# Nanobody design against a Flavobacterium Ryr domain

This site posed a problem of mixed chemistry: a largely helical surface where tryptophans and aliphatic side chains lay close to arginines and acidic groups. A binder had to cover nonpolar patches without stranding polar groups. The target was a ryanodine receptor Ryr domain-containing protein from Flavobacterium, possibly just one domain of it. No experimental measurements were involved; all structures and binding effects were computed predictions.

Target sequence: MKKEEIKNYIENQNEIIELVSEQVHNHWMIWAKELLQSEPNISIERRTRWKDECFMDYKDLSEEMKNLDRKFATEIVKTIFKK

Starting nanobody: QVQLQESGGGLVQAGGSLRLSCAASGGTFSFGAMGWFRQAPGKEREFVAASRWSDGSTYYADSVRGRFTISRDNAKNTVYLEMNSLKPEDTAVYYCAAEIPDLYSLSSSFIADFWGQGTQVTVSS

Predicted structure:
Amino acid sequence: MKKEEIKNYIENQNEIIELVSEQVHNHWMIWAKELLQSEPNISIERRTRWKDECFMDYKDLSEEMKNLDRKFATEIVKTIFKK
Amino acid sequence: QVQLQESGGGLVQAGGSLRLSCAASGGTFSFGAMGWFRQAPGKEREFVAASRWSDGSTYYADSVRGRFTISRDNAKNTVYLEMNSLKPEDTAVYYCAAEIPDLYSLSSSFIADFWGQGTQVTVSS
Repeated sequence: MKKEEIKNYIENQNEIIELVSEQVHNHWMIWAKELLQSEPNISIERRTRWKDECFMDYKDLSEEMKNLDRKFATEIVKTIFKK
Repeated sequence: QVQLQESGGGLVQAGGSLRLSCAASGGTFSFGAMGWFRQAPGKEREFVAASRWSDGSTYYADSVRGRFTISRDNAKNTVYLEMNSLKPEDTAVYYCAAEIPDLYSLSSSFIADFWGQGTQVTVSS
């Protein structure tokens, strides 16, 4: 495989990881918002941190937060392409 | 709603042992961690021990390390605290606590989201 073909392959994998990471985050937000409604006694510390750092669109997340999504996305992508 | 119920407290002589239990009910999710805090009269509530669900890691306050052991039964949503070589200084109300799972946690700190009612442990001289 030529160098340009390897580069394009890696760039496609990274693009797929970002798309999956965004969906991981979107699904998490649905779950988290429903959880906060169903469990009113969850700590103020938790609610504040989620509001300030997590309850936003994926594109607006810090790189640290995105990397946590990417960890899940990488395992999902590996599972899909392993066979 | 999540409820935590402690049991196993009581009166014991110094050097003795107790086993505390905490059963969780009412939630529709797995916890990120469960653990124990204690509060002696006139003191601030303090961390005792925790078990993290993801990897089974355990954490202990220095004052109890080597004497207390935390364990869990995932099938029963229950955490245990085995307390050995008890001292009068261990006298306190012991509280079970649980942390919700957090995809975006960047630290190993334990955020207690849910609390039990507490169980009294009294260690006599």

Numbering is sequential along each chain, without an antibody numbering scheme. The modelled nanobody engaged mainly through its CDR3 loop, which held every replaced position unless otherwise noted. A script chose the replacements, and each trial was compared with the reference, the best design up to that point.

## CDR3 and the target's helices

Trial 1 combined Y104N and S105D and was predicted to be very harmful. Binder Tyr104 had lain against target Trp28, Cys54, Met65, Leu68 and Asp69, hydrogen bonding to His25 and Asp69 and, through its backbone, to Arg49. Binder Ser105 had only grazed the target. The variant had no reliable pose, plausibly because asparagine could not fill the tyrosine's pocket.

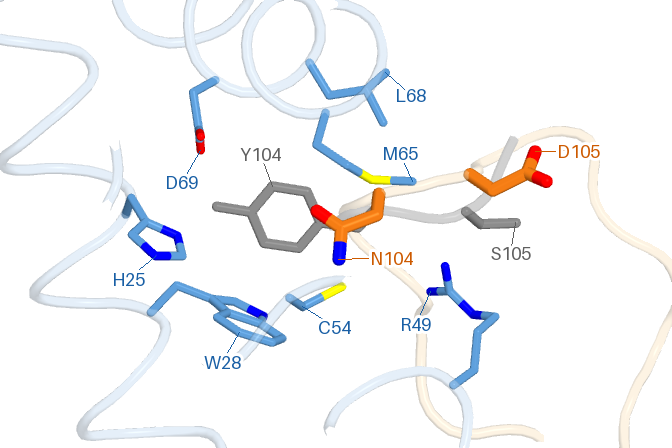
Y104N and S105D laid onto the earlier pose near target His25, Trp28, Arg49 and Asp69, with old side chains gray, new ones orange and target residues blue. The close-ups each come from a single predicted structure, whose polar contacts are dashed; the text follows the consensus of the predictions, so the two can differ.

In trial 2, P101D with F114R was also predicted to be strongly harmful. Binder Pro101 had rested on target Trp31, and binder Phe114 on target Glu39 and Ile42. Introducing charges beside nonpolar surfaces may explain why the variant could not be placed with confidence.

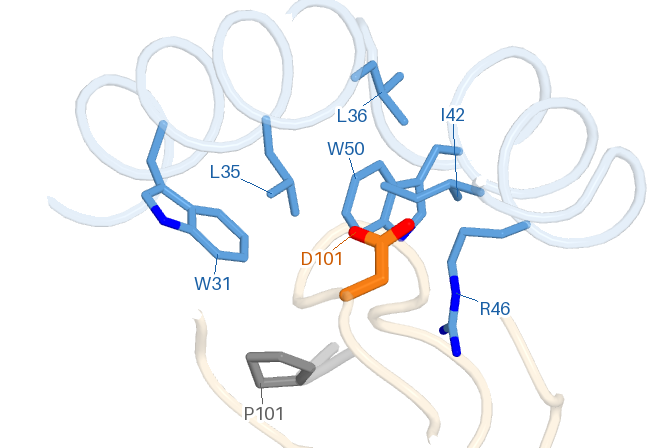
P101D laid onto the earlier pose near target Trp31, Leu35 and Ile42.

## Around target Arg46 and Ser43

The prediction for trial 3, D102W with D113E, was severe harm. Binder Asp102 had formed salt bridges with target Arg46 and Arg49 and a hydrogen bond to Trp50; binder Asp113 had paired with target Arg46 and hydrogen bonded to Ser43. No dependable pose emerged. Tryptophan removed a charge and glutamate lengthened an acidic side chain, so either could have upset this network.

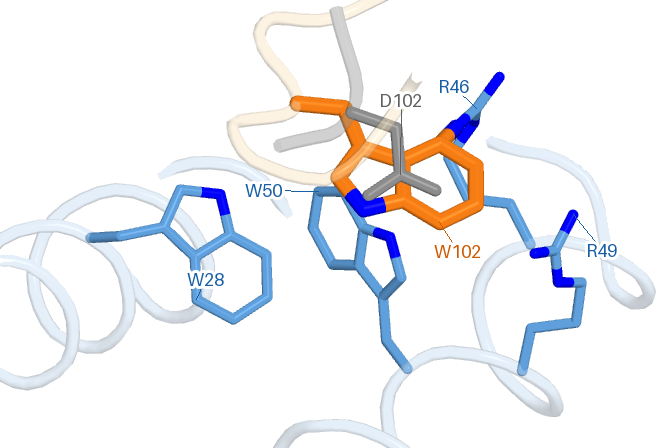
D102W beside target Trp28, Arg46, Arg49 and Trp50.

A112N and D113Q, in trial 4, were predicted to be highly harmful. Binder Ala112 had merely brushed target Ser43, whereas Asp113 had helped hold target Arg46. Neutral glutamine could not form that salt bridge, a possible reason the binding mode became uncertain.

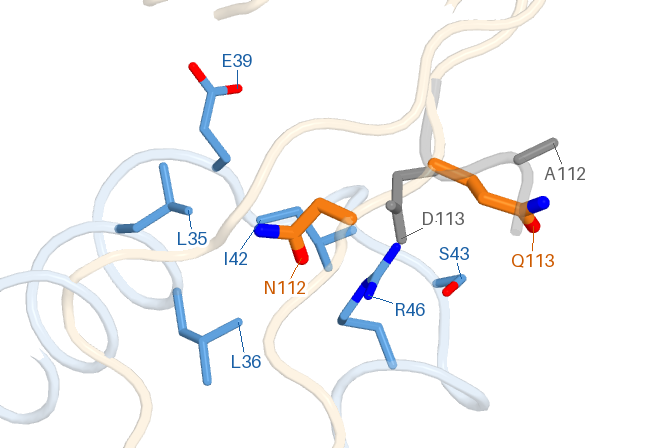
D113Q and A112N laid onto the earlier pose near target Ile42, Ser43 and Arg46.

## The Trp28 pocket and the Leu35 patch

Trial 5 paired L103R with Y104F and was predicted to be harmful. Binder Leu103 had touched target Trp28 and Phe72; arginine kept only Phe72. Binder Phe104 still met target Trp28, Leu68 and Asp69, but lost the hydrogen bonds to His25 and Asp69 and the packing on Cys54 and Met65. This suggested a role for the tyrosine hydroxyl, although both positions lost contacts.

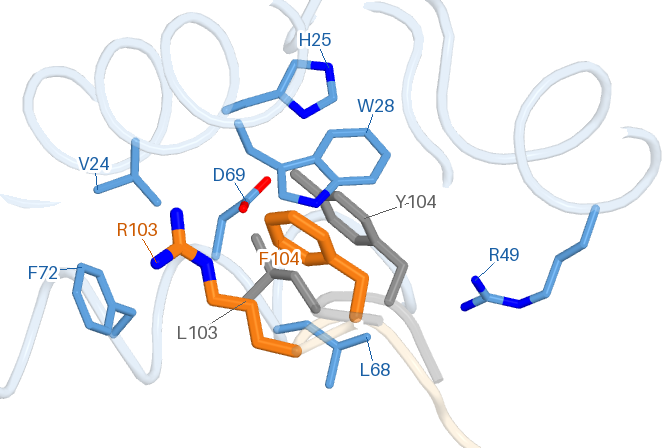
Y104F and L103R near target His25, Trp28, Asp69 and Phe72.

For trial 6, I100L with Y104E was predicted to be very harmful, and no trustworthy pose was found. Binder Ile100 had nestled among target Leu35, Ile42, Arg46 and Trp50. Leucine altered its branching, while glutamate at 104 would have brought a negative charge into a largely nonpolar pocket beside target Asp69.

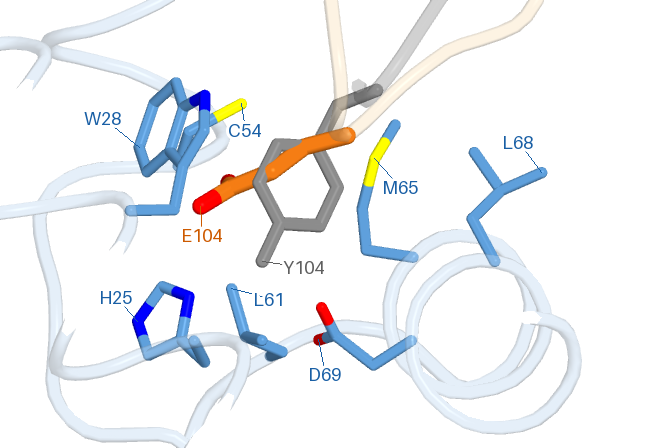
Y104E laid onto the earlier pose near target Trp28, Met65 and Asp69.

I100F and I111V came together in trial 7 and were predicted to be harmful. Binder Ile111 had leaned on target Glu45 and Arg46. Phenylalanine may have crowded the space that Ile100 occupied, but the pose was too uncertain to show this.

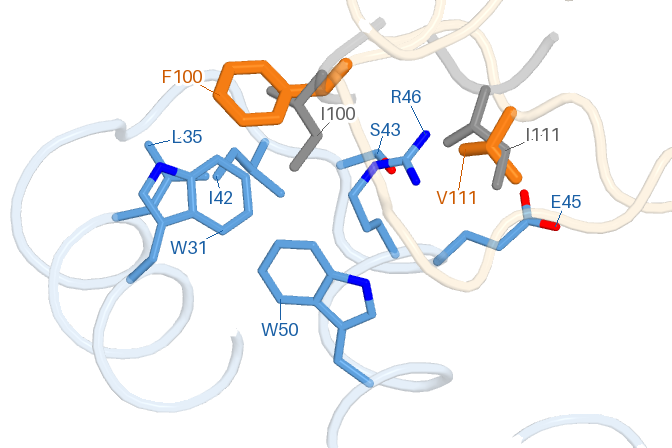
I100F and I111V near target Leu35, Ile42, Glu45 and Arg46.

Trial 8, with F29P in CDR1 and Y104F, was predicted to be severely harmful. Binder Phe29 had covered target Leu35. Proline removed that aromatic ring and could have bent CDR1, while position 104 again lacked its hydroxyl. The model gave no firm placement.

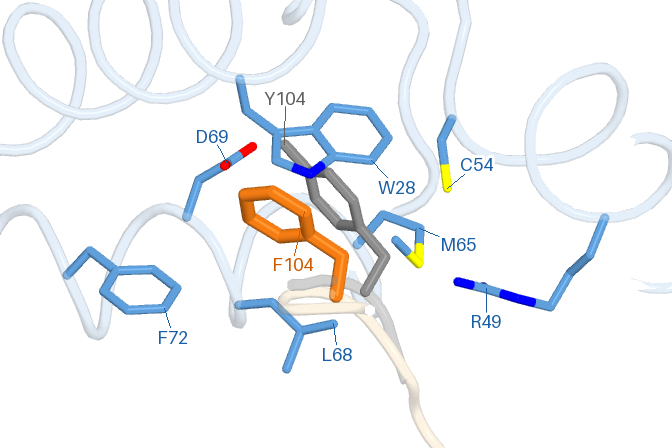
Y104F near target Trp28, Met65, Leu68 and Asp69.

In trial 9, I100L plus Y104F was predicted to be strongly harmful, conservative as both replacements looked. The pose was unreliable. A changed fit against target Leu35 and Trp50 may have compounded the missing hydrogen bonds to target His25 and Asp69.

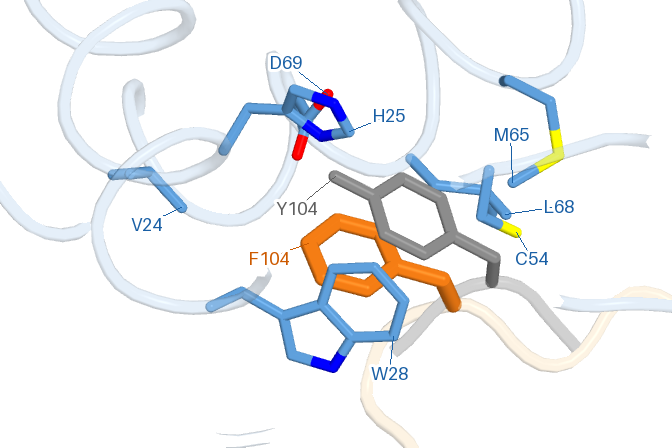
Y104F among target His25, Trp28, Cys54 and Asp69.

## CDR3 between target Arg46 and Met65

Trial 10 introduced I100T and L106Q, which were predicted to be helpful. Binder Thr100 kept target Arg46 and Trp50 but released Leu35 and Ile42. Binder Leu106 had packed against target Glu64, Met65 and Leu68, whereas glutamine only skimmed that area. A backbone hydrogen bond appeared from binder Ile111 to target Arg46. Threonine's isoleucine-like branching may have suited the site, though the contacts did not fully explain the gain. This design became the reference.

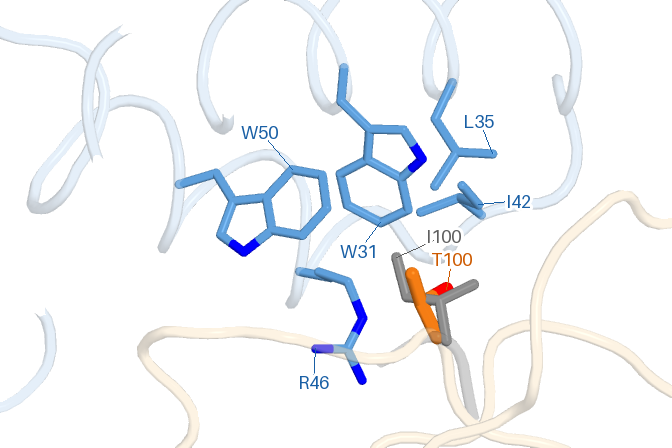
I100T near target Leu35, Ile42, Arg46 and Trp50.

L103P with I111T, in trial 11, was predicted to be helpful and was carried forward. Binder Pro103 touched target Trp28 as leucine had. Binder Thr111 kept the backbone bond to target Arg46 but shed the packing on Glu45 and Arg46. Elsewhere, binder Phe29 reached target Trp31, and binder Glu99 lost its salt bridge to target Arg46. Proline may have stiffened the loop usefully, but its effect was not isolated.

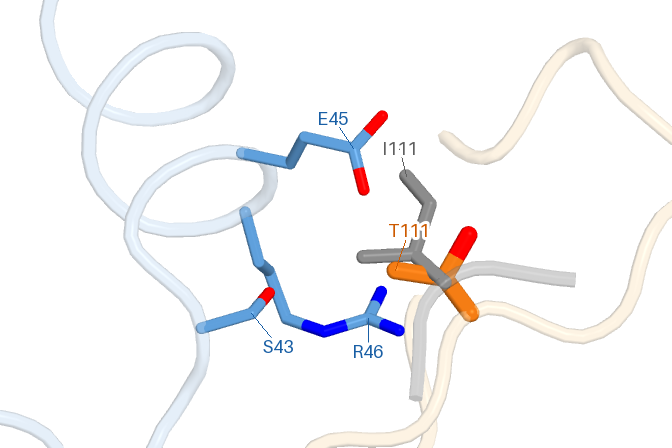
I111T beside target Ser43, Glu45 and Arg46.

Trial 12, S105N with Q106L, was predicted to be harmless, with about the same standing as the reference, which was retained. Binder Asn105, like serine, hardly met target Arg49. Binder Leu106 added target Leu68 to the Glu64 and Met65 contacts that glutamine made in this reference, with no evident net benefit.

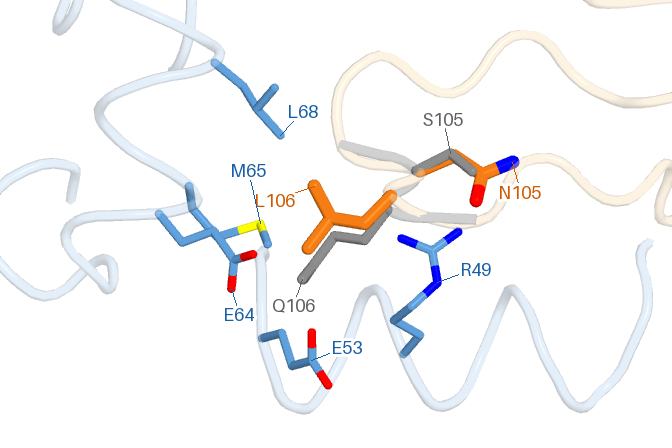
Q106L and S105N near target Arg49, Glu64, Met65 and Leu68.

In trial 13, E99N and S105D were predicted to be helpful and joined the reference. Binder position 99 remained marginal to target Arg46, while Asp105 gained a salt bridge to that arginine and packed against Arg49. Binder Thr100 regained target Leu35 and Ile42, and binder Gln106 lost target Met65. The new charge pairing was a plausible cause, and suggested that trial 1 had suffered mainly from Y104N.

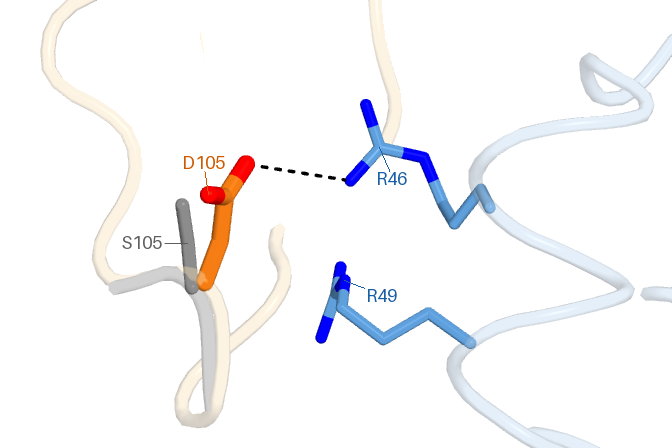
S105D beside target Arg46 and Arg49.

P103K with Q106L, in trial 14, was predicted to be very harmful, leaving no credible pose. Binder Pro103 had contacted target Trp28, and Gln106 target Leu68. Since leucine at 106 had been tolerated earlier, suspicion fell on the flexible, positively charged lysine.

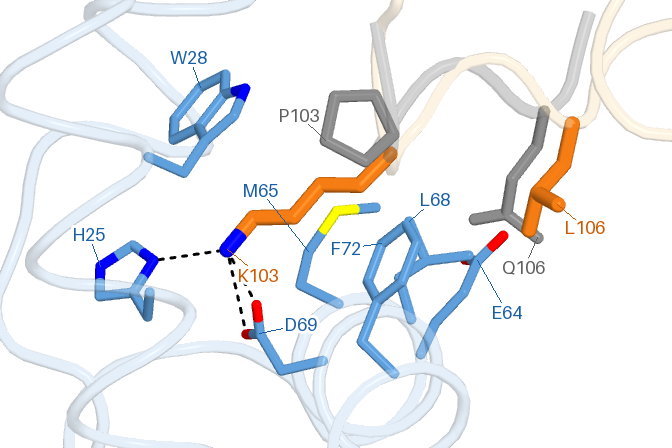
P103K and Q106L near target Trp28, Met65, Leu68 and Phe72.

## The Trp28 pocket and the arginine pair

Severe harm was predicted for trial 15, N99L with Y104F. Binder Asn99 had scarcely reached target Arg46, so losing the tyrosine's hydrogen bonds to target His25 and Asp69 seemed the likelier cause. No reliable pose was available to check this.

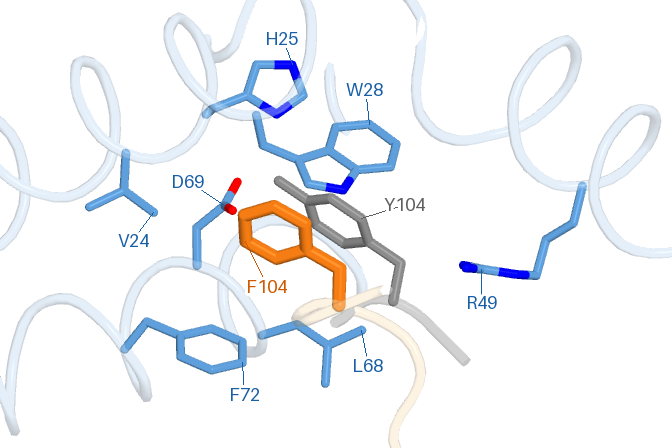
Y104F near target His25, Trp28, Leu68 and Asp69.

Trial 16 joined Y104L to F114I and was predicted to be highly harmful. Smaller aliphatic groups replaced the binder's rings in the target's Trp28 pocket and against its Glu39 and Ile42. The pose was uncertain, suggesting that hydrophobicity alone was insufficient at one or both sites.

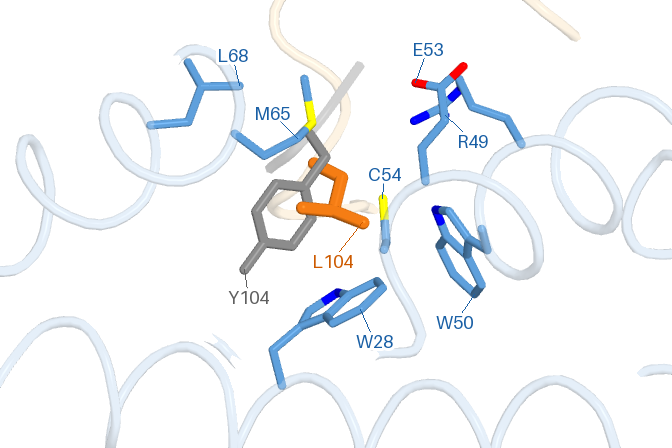
Y104L laid onto the earlier pose near target Trp28, Cys54, Met65 and Leu68.

D102V and D113G, in trial 17, were predicted to be strongly harmful. Neither valine nor glycine could reproduce the aspartates' salt bridges to the target arginines or their side-chain hydrogen bonds to target Trp50 and Ser43. That probably explained the absence of a convincing pose.

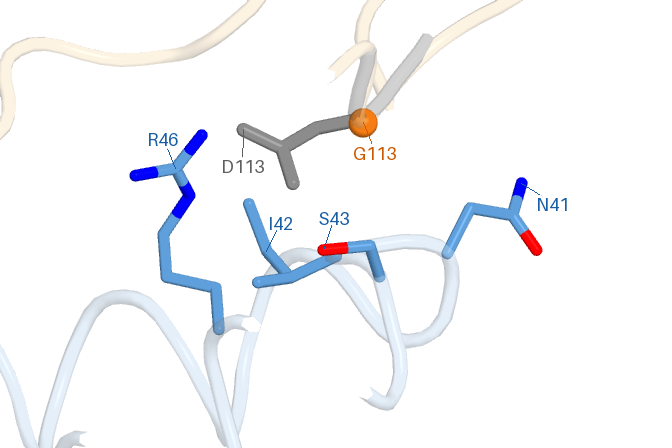
D113G laid onto the earlier pose near target Ile42, Ser43 and Arg46.

In trial 18, Y104M with T111H was predicted to be harmful. Binder Met104 preserved much of the pocket packing but lost target Leu68 and the hydrogen bonds to His25 and Asp69. Binder His111 kept the backbone bond to target Arg46. Although binder Gln106 regained target Met65, binder Asp105 lost its salt bridge. The missing polar contacts likely mattered.

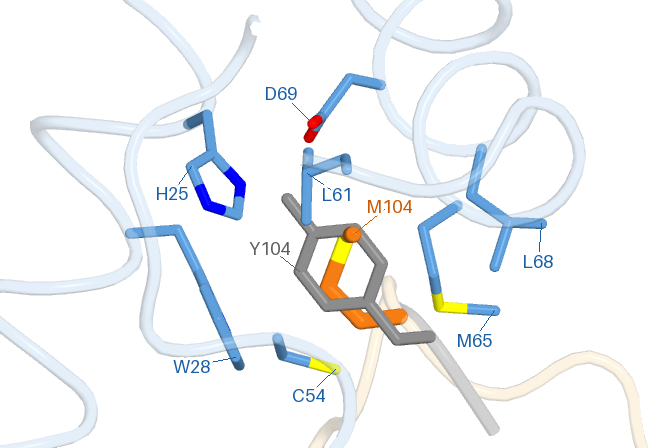
Y104M among target His25, Trp28, Met65 and Asp69.

## What the predictions favored

The best design came from trial 13 and carried E99N, I100T, L103P, S105D, L106Q and I111T. It was predicted to be far better than the start, with a confidently modelled interface.

Final nanobody: QVQLQESGGGLVQAGGSLRLSCAASGGTFSFGAMGWFRQAPGKEREFVAASRWSDGSTYYADSVRGRFTISRDNAKNTVYLEMNSLKPEDTAVYYCAANTPDPYDQSSSFTADFWGQGTQVTVSS

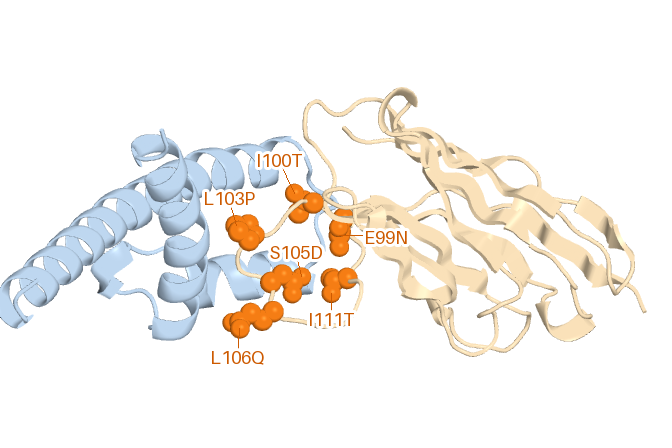
The final complex, with the target pale blue, the nanobody pale orange and side chains differing from the start as orange spheres.

Because replacements came in pairs, preferences at single positions remained inferences. The predictions favored tyrosine at binder position 104, with its ring in the target's Trp28 pocket and its hydroxyl near His25 and Asp69. They also favored aspartates at binder positions 102, 105 and 113 around target Arg46 and Arg49.

Compact threonine suited binder position 100, proline suited 103, and threonine at 111 preserved a backbone bond. Binder Phe29, Pro101 and Phe114 appeared worth keeping, while 106 accepted glutamine or leucine. The changes to avoid, on these predictions, were replacing Tyr104, altering Asp102 or Asp113, and putting leucine or phenylalanine at 100 or a positive charge at 103.